The target is BGO68_06330, a nucleoid-associated protein from Amoebophilaceae.

Target sequence: MKDFMQMLSQVKEAQAKIQEVQQKVAQLQATGESGAGLVQVTVNGNKKILHIQIDPSIIQADEQQTLQDLIVAAVNMAMQRVDAKIKEMVQAHTAGVLGNLPVDLLL

Starting nanobody: EVQLQASGGGLVQAGGSLRLSCAASRSISDFLFMGWYRQAPGKQRELVASIFKDGRTNYPDSVKGRFAISRDNAENTVYLQMNSLKPEDTAVYYCNTQDSLGKEFWGQGTQVTVSS

Folding the sequences together gives this model.
Amino acid sequence: MKDFMQMLSQVKEAQAKIQEVQQKVAQLQATGESGAGLVQVTVNGNKKILHIQIDPSIIQADEQQTLQDLIVAAVNMAMQRVDAKIKEMVQAHTAGVLGNLPVDLLL
Amino acid sequence: EVQLQASGGGLVQAGGSLRLSCAASRSISDFLFMGWYRQAPGKQRELVASIFKDGRTNYPDSVKGRFAISRDNAENTVYLQMNSLKPEDTAVYYCNTQDSLGKEFWGQGTQVTVSS
Repeated sequence: MKDFMQMLSQVKEAQAKIQEVQQKVAQLQATGESGAGLVQVTVNGNKKILHIQIDPSIIQADEQQTLQDLIVAAVNMAMQRVDAKIKEMVQAHTAGVLGNLPVDLLL
Repeated sequence: EVQLQASGGGLVQAGGSLRLSCAASRSISDFLFMGWYRQAPGKQRELVASIFKDGRTNYPDSVKGRFAISRDNAENTVYLQMNSLKPEDTAVYYCNTQDSLGKEFWGQGTQVTVSS
């Protein structure tokens, strides 16, 4: 009984820590840019795109392929940057408690 | 992996000209764009020229009409022709490129010093 209750307490503590980390991840943001700033994209830790800013100079019908390529690059850069922030934050908040759990399983 | 080698910097009198080169370790025709940036001490890095895959160029007002970017796909090299140089153009100049995955590649800087 005592060993079972101690195990349940450890599981509850780990679940509370995971929820704390998930809440902090959702608040993270990162911005990617392309074309030297002509396109800027902001994402959060839940991989949602929050904002896209496009310089009006690239919004023309004969520049459609260039604009599309710049959007793809800015989104990918933003996603890579937020991934780096998530990994750093999860490692800082879970060292010694969650062991070597894969970051992707927490998200 | 892409290696970029910037060169051609030096000391020049105001009103003079310099030509910078940025040689790439692989074909430059595959990049979304290539750009030149500069950074003076204590200031943020700023774009001074870019050339897109389709050949379009872009310049900020501070250098428009004085700087010209061009490329030579056969030599995998991008050039920055700088004319009518001013002391405020003094900076370390960097070239860069970006692929469609958003990854940036930067060359080492080359110093440009414009004396009055």

Every structure and every ranking below is computed, not measured, so each statement about binding is a prediction.

### Round 1: Asp54Asn/Arg56Tyr

CDR2 carries an acidic Asp54 and a basic Arg56. What happens if both charges go, through Asp54Asn and Arg56Tyr?

Result: The double mutant ranks about the same, so the template is unchanged. In the template, Asp54 hydrogen-bonds to the target's Thr66 and Arg56 forms a salt bridge with its Glu63. In the variant, Asn54 hydrogen-bonds to Glu63 instead, while Tyr56 rests against Ile58. One plausible reading is that the new polar and apolar contacts make up for the lost salt bridge.

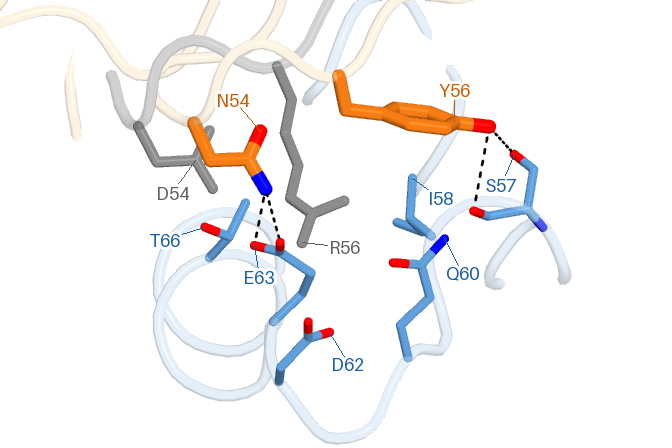
The Asp54Asn/Arg56Tyr mutations, with old side chains in gray, new ones in orange and target residues, including Ile58, Glu63 and Thr66, in blue. Only one of the repeated predictions is pictured each time, with dashes for its possible hydrogen bonds; only those that persist from model to model count as bonds in the text.

### Round 2: Gly102Arg

Gly102 lies in CDR3 and has no side chain. Can the long, charged side chain of arginine find a place there?

Result: Gly102Arg ranks lower, and the template stays as it is. Gly102 makes only light contact with Ala73, Asn76 and Met77 on a target helix. The model does not settle on a position for Arg102, so its contacts can't be read. A likely problem is size: a bulky side chain has to fit where there was none.

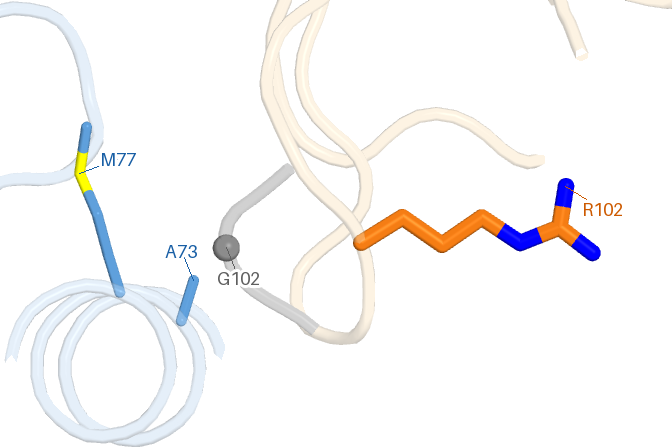
Gly102Arg laid onto the earlier design's pose, near target residues Ala73 and Met77.

### Round 3: Phe33Tyr/Phe52Met

Two phenylalanines are altered together, one in CDR1 and one in CDR2. Does the interface need both exactly as they are?

Result: Phe33Tyr/Phe52Met ranks about the same, and the template is kept. Phe33 sits against the target's Gly35, and Tyr33 covers Gly35 and Ala36. Phe52 packs against Gly35, Leu38 and Leu70; Met52 keeps the first two but loses Leu70. Arg56 also gains a hydrogen bond to the backbone of Ser57. These small gains and losses may roughly cancel.

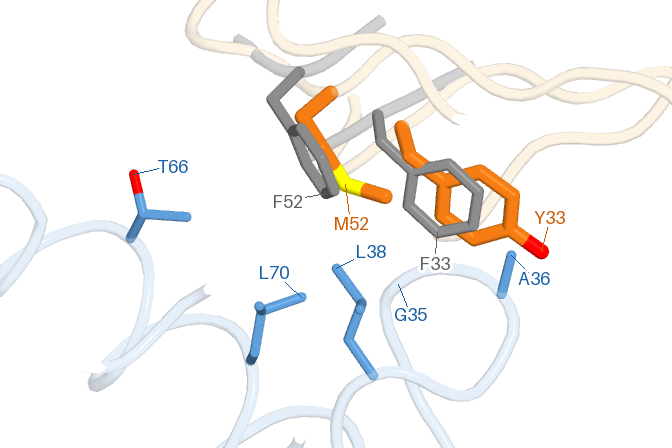
The Phe33Tyr/Phe52Met mutations beside target residues Gly35, Ala36, Leu38, Thr66 and Leu70.

### Round 4: Leu32Ile

Leucine and isoleucine have the same atoms but branch at different points. Does that matter at position 32 in CDR1?

Result: Leu32Ile ranks much higher and becomes the new template. Leu32 packs only against the target's Asp69, whereas Ile32 also reaches Leu70 and Ala73 on the same helix. Nearby, Phe33 gains Ala36, and Phe52 trades Gly35 for Thr66. The wider apolar contact around position 32 probably contributes to the gain.

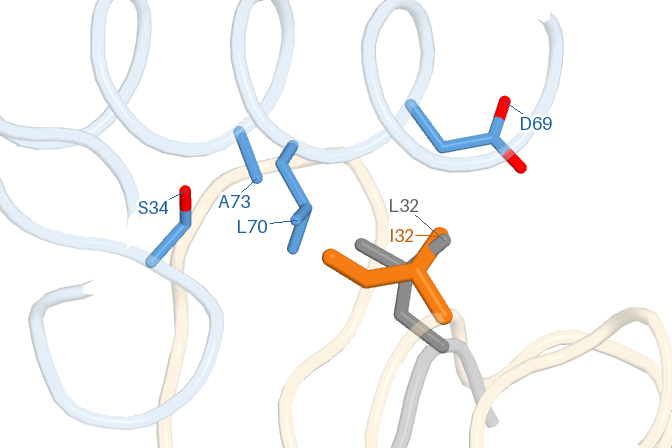
The Leu32Ile mutation facing target residues Ser34, Asp69, Leu70 and Ala73.

### Round 5: Ile32Val/Ser100Gly

Now both CDR1 and CDR3 are trimmed: Ile32 loses a carbon and Ser100 loses its side chain. Is the smaller pair enough?

Result: Ile32Val/Ser100Gly ranks about the same, leaving the template in place. Val32 keeps its contact with the target's Asp69 but gives up Leu70 and Ala73. At position 100 the hydrogen bond to Asn76 survives, as it can when the binder's backbone makes it. That may help explain why losing the serine side chain is tolerated here.

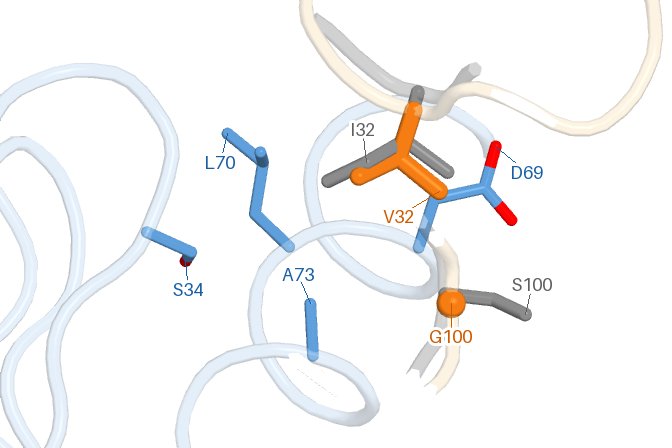
The Ile32Val/Ser100Gly mutations near target residues Ser34, Asp69, Leu70 and Ala73.

### Round 6: Ile32Leu/Asp54Glu

Position 32 returns to leucine while the acid at position 54 grows by one carbon. How does the pair fare?

Result: Ile32Leu/Asp54Glu ranks much lower, and the template holds. Leu32 again touches only the target's Asp69, and Glu54 no longer makes Asp54's hydrogen bond to Thr66. Ser100's backbone also loses its bond to Asn76. Phe52 regains Gly35 and Arg56 gains hydrogen bonds to Ser57, but these don't offset the rest. Undoing the round 4 mutation probably accounts for part of the drop; the share due to Glu54 is not isolated.

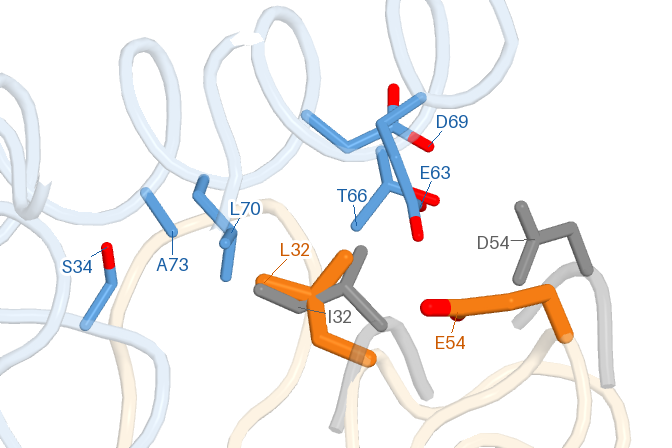
The Ile32Leu/Asp54Glu mutations, with target residues including Glu63, Thr66, Asp69 and Leu70.

### Round 7: Phe33Pro/Asp99Leu/Leu101Ile

This round puts a rigid proline in CDR1 and changes two residues in CDR3, Asp99Leu and Leu101Ile. Can the loops absorb all three?

Result: The triple mutant ranks much lower, so the template stays. Before the change, Phe33 packs against the target's Gly35 and Ala36, while Asp99 and Leu101 make light contacts along the helix around Ala73. Afterward, none of the three new side chains has a dependable modelled position. Proline lacks phenylalanine's aromatic ring, which may matter, but the three effects can't be separated.

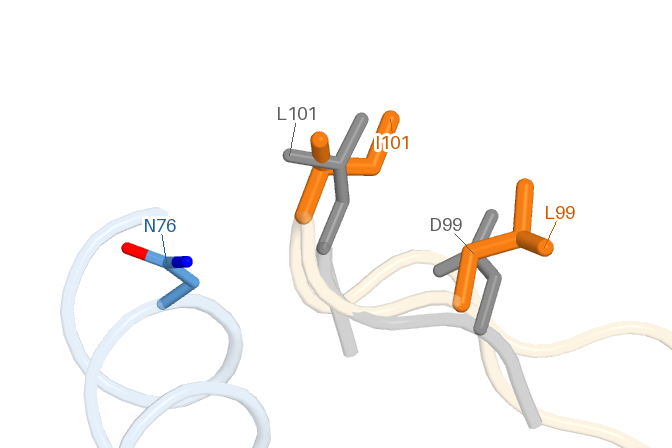
The Asp99Leu and Leu101Ile mutations near the target's Asn76.

### Round 8: Lys53Asn

Lys53 is a long, positively charged residue in CDR2. What does a shorter, neutral asparagine do in its place?

Result: Lys53Asn ranks lower, and the template is retained. Lys53 only brushes the target's Asp69, while Asn53 forms hydrogen bonds to both Thr66 and Asp69. On contacts alone this looks like an improvement, so they don't explain the ranking.

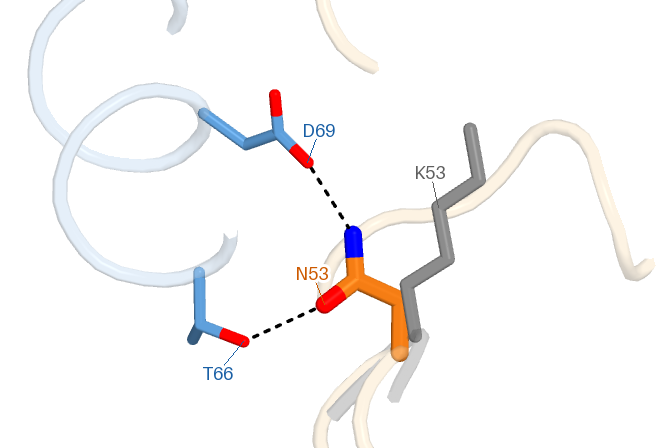
The Lys53Asn mutation beside target residues Thr66 and Asp69.

### Round 9: Ser100Asn/Gly102Trp

Two small CDR3 residues are enlarged, one to asparagine and one to tryptophan. Is there room for them?

Result: Ser100Asn/Gly102Trp ranks much lower, and the template doesn't change. The template has Ser100's backbone hydrogen bond to the target's Asn76 and light contacts from Gly102. Neither new side chain is placed with confidence. Bulk at position 102 is a reasonable suspect, since arginine also ranks lower there, but Asn100 could share the blame.

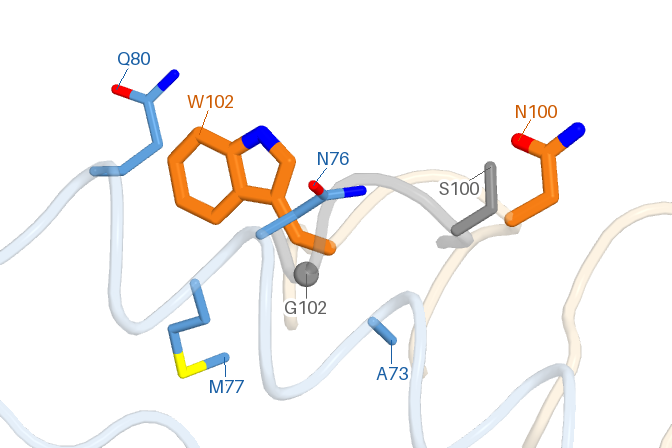
The Ser100Asn/Gly102Trp mutations near target residues Ala73, Asn76, Met77 and Gln80.

### Round 10: Phe33Ile

Phe33 in CDR1 is large, flat and aromatic. Would isoleucine, also apolar but smaller, serve as well?

Result: Phe33Ile ranks much lower, and the template remains. Phe33 packs against Gly35 and Ala36 in a target loop; Ile33 keeps Gly35 and loses Ala36. The likely reason is that isoleucine is too small to cover this patch as the aromatic ring does.

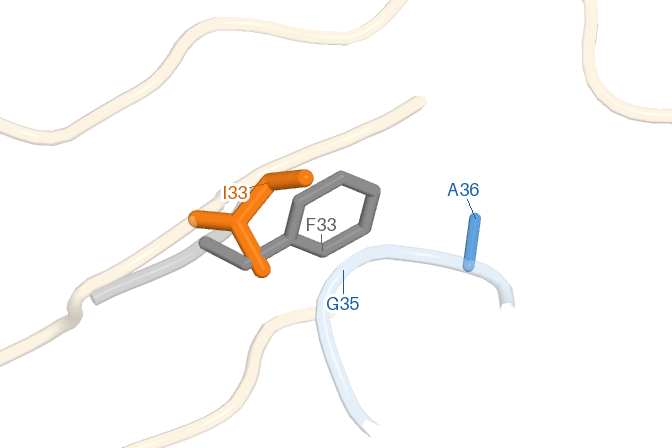
The Phe33Ile mutation against target residues Gly35 and Ala36.

### Round 11: Phe33Tyr

Tyrosine keeps the aromatic ring of Phe33 and adds a hydroxyl. Does that one polar group change anything?

Result: Phe33Tyr ranks much lower, and the template is kept. Tyr33 still packs against the target's Gly35 and Ala36, and Leu101's backbone even gains a hydrogen bond to Gln80. The contacts give no reason for the drop. The same mutation was tolerated in round 3, alongside Phe52Met and with Leu32 still present, so its effect seems to depend on the surroundings.

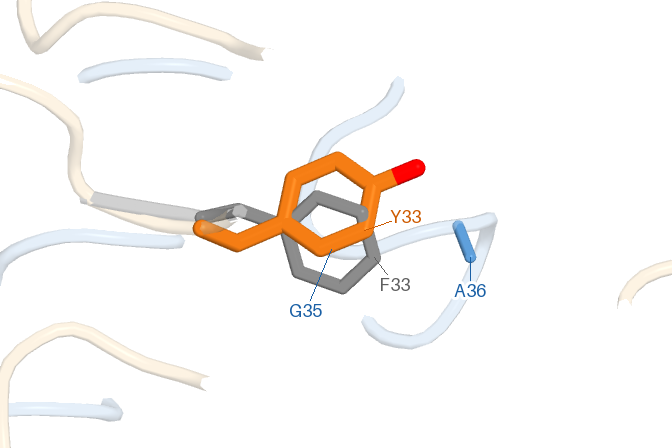
The Phe33Tyr mutation against target residues Gly35 and Ala36.

### Round 12: Phe52Leu/Lys53Ser/Ser100Leu

CDR2 gets two smaller residues, Leu52 and Ser53, while CDR3 gets a larger, apolar Leu100. What is the net effect?

Result: The triple mutant ranks higher and is the new template. Leu52 keeps the target's Leu38 and Thr66 but loses Leu70. Ser53 lightly touches Thr66. Leu100 gains packing against Asp69 and Val72 while its backbone holds the bond to Asn76. Arg56's salt bridge with Glu63 disappears from the model. Leu100's added apolar contact may help, though no variant isolates it.

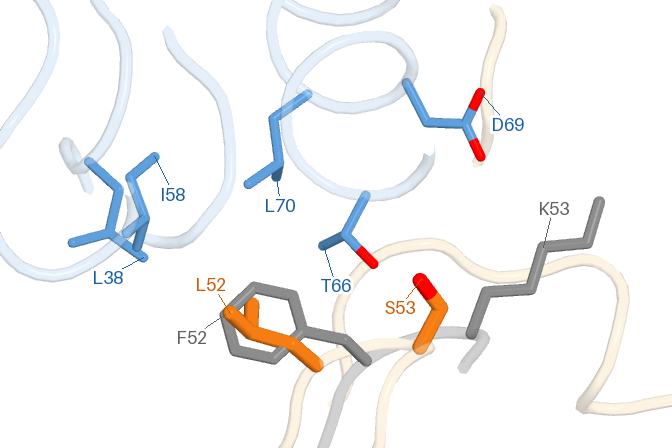
The Phe52Leu/Lys53Ser mutations near target residues Leu38, Ile58, Thr66, Asp69 and Leu70.

### Round 13: Asp54Ser/Glu104Leu

Two acidic residues are replaced, Asp54 in CDR2 by serine and Glu104 in CDR3 by leucine. Does the interface miss their charges?

Result: Asp54Ser/Glu104Leu ranks higher and becomes the template. Asp54 hydrogen-bonds to Thr66 but sits close to the target's Glu63, which is also negative. Ser54 hydrogen-bonds to Glu63 instead, and Arg56's salt bridge with Glu63 returns. Leu104 packs against Met77, as Glu104 did. Relief of the repulsion between acids is a plausible factor, as is the better match of leucine to methionine.

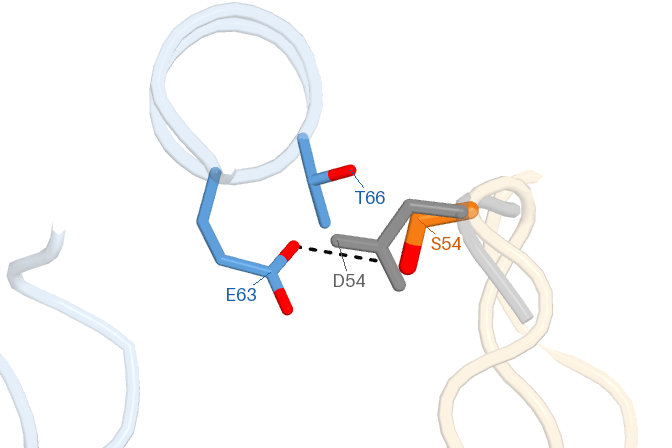
The Asp54Ser mutation beside target residues Glu63 and Thr66.

### Round 14: Leu52Ala/Leu104Val

Two leucines are shortened, one in CDR2 and one in CDR3. How much of their length is needed?

Result: Leu52Ala/Leu104Val ranks lower, so the template stands. Leu52 packs against the target's Leu38 and Thr66, but Ala52 only grazes Thr66. Val104 likewise has just a light touch on Met77, and Ser54 loses its hydrogen bond to Glu63. The smaller side chains probably leave apolar surface uncovered, though the two can't be ranked against each other.

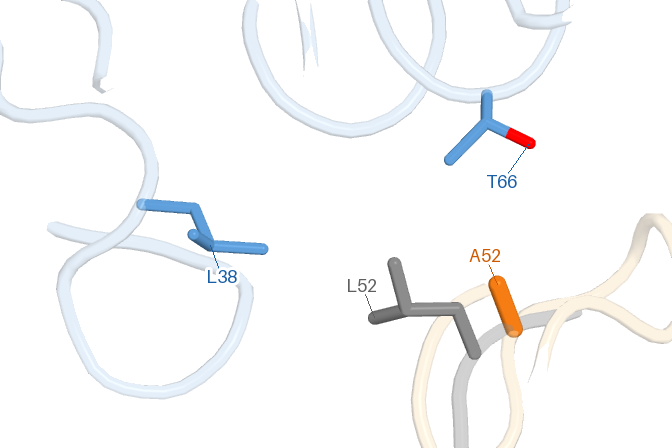
The Leu52Ala mutation near target residues Leu38 and Thr66.

### Round 15: Ser29Leu/Asn58Lys/Leu101Gly

Ser29 and Asn58 lie at the edge of the interface, while Leu101 is in CDR3. What if all three change at once?

Result: The triple mutant ranks about the same, and the template is unchanged. Position 29 has no steady target contact before or after. Lys58 gains only light touches on Leu38, Asp55 and Ser57. Leu101's backbone hydrogen bond to the target's Gln80 gives way to light contacts around Asn76. None of these shifts appears to matter much.

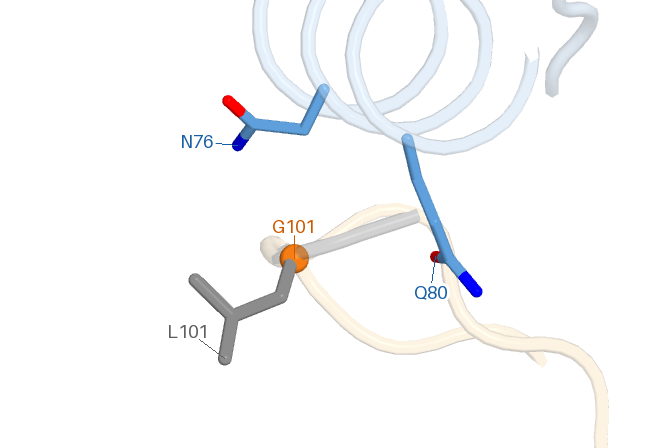
The Leu101Gly mutation, made with Ser29Leu and Asn58Lys, near target residues Asn76 and Gln80.

### Round 16: Leu101Gly

Leu101Gly is now tested alone. Does the leucine side chain contribute anything?

Result: Leu101Gly ranks level with the template, which is kept. The hydrogen bond to the target's Gln80 comes from the binder's backbone and remains with glycine. That fits the idea that the side chain adds little here.

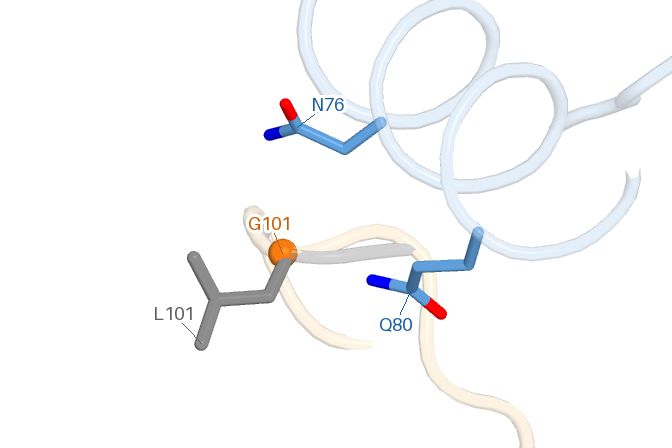
The Leu101Gly mutation on its own, near target residues Asn76 and Gln80.

### Round 17: Arg56Leu/Leu101Gly/Lys103Asn

Two basic residues, Arg56 and Lys103, become neutral, with Leu101Gly alongside. Is the positive charge needed?

Result: The triple mutant ranks about the same, and the template remains. Arg56 has a salt bridge with the target's Glu63 and a hydrogen bond to Ser57's backbone; Leu56 only packs against Glu63. Gly101 loses the bond to Gln80, and position 103 touches Gln80 lightly either way. The contacts lost at position 56 would suggest a drop, and nothing in the model explains its absence.

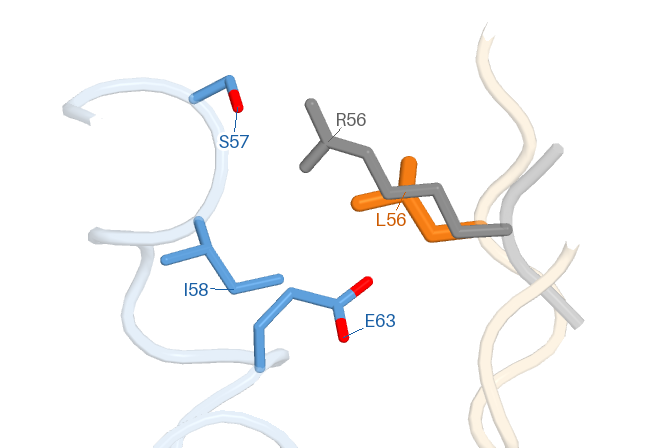
The Arg56Leu mutation near target residues Ser57, Ile58 and Glu63.

### Round 18: Ile28Leu/Asn58Lys/Leu101Gly

Ile28Leu joins two mutations already seen, Asn58Lys and Leu101Gly. Does this combination shift the balance?

Result: It ranks about the same, so the round 13 template is never replaced. Position 28 has no steady contact in either version, and Lys58 only brushes the target's Leu38 and Asp55. Gly101 keeps the backbone bond to Gln80, and Leu52 gains Leu70. The changes are mostly peripheral, which fits the level ranking.

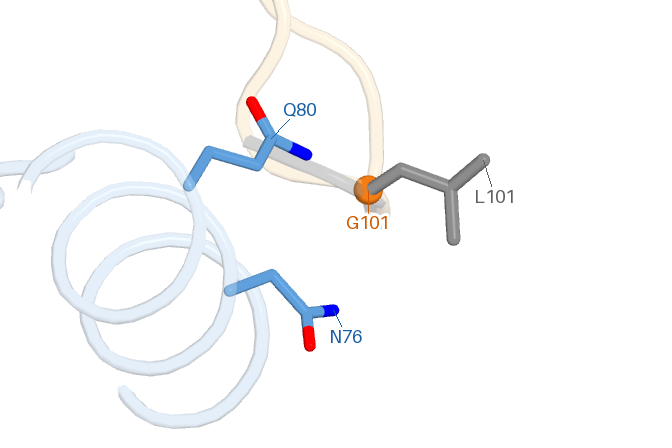
The Leu101Gly mutation, made with Ile28Leu and Asn58Lys, near target residues Asn76 and Gln80.

The best design is therefore the one from round 13, which ranks much higher than the starting nanobody.

Final design: EVQLQASGGGLVQAGGSLRLSCAASRSISDFIFMGWYRQAPGKQRELVASILSSGRTNYPDSVKGRFAISRDNAENTVYLQMNSLKPEDTAVYYCNTQDLLGKLFWGQGTQVTVSS

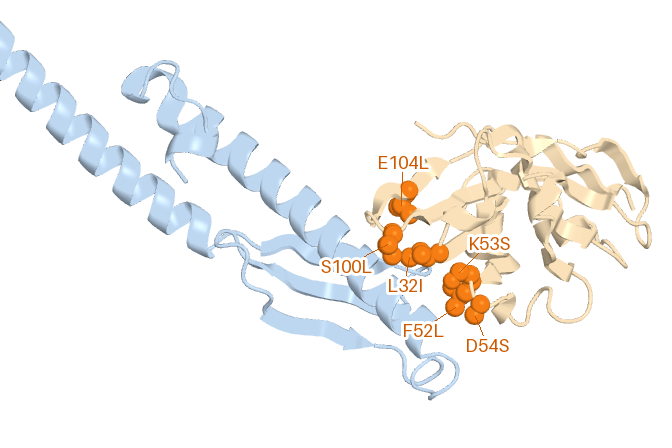
The whole final complex, with the target in pale blue, the binder in pale orange and the side chains that differ from the start as orange spheres.

### What this target wants from a binder

The predictions favor an apolar core set against the target's helix from Thr66 to Gln80, with polar contacts around it. Position 32 does best with isoleucine; leucine ranks much lower, and valine holds level in a pair. Position 33 favors phenylalanine, since isoleucine and, in the later template, tyrosine rank much lower. Position 52 suits a mid-sized or large apolar side chain, and alanine looks too short. Leucines at 100 and 104 belong to the best design, but both arrived alongside other mutations.

Near the target's Glu63, a small polar residue at 54 seems preferable to an acid. Arg56 forms a salt bridge there, yet replacements made in combination rank level, so it may not be essential. Gln98, never varied, hydrogen-bonds to the backbone of Glu33 and Gly35. Position 101 tolerates glycine.

What to avoid, on these predictions, is bulk at Gly102, where both variants rank lower, though one also changed Ser100. Position 53 remains unclear: asparagine alone ranks lower, while serine is carried forward within a successful combination.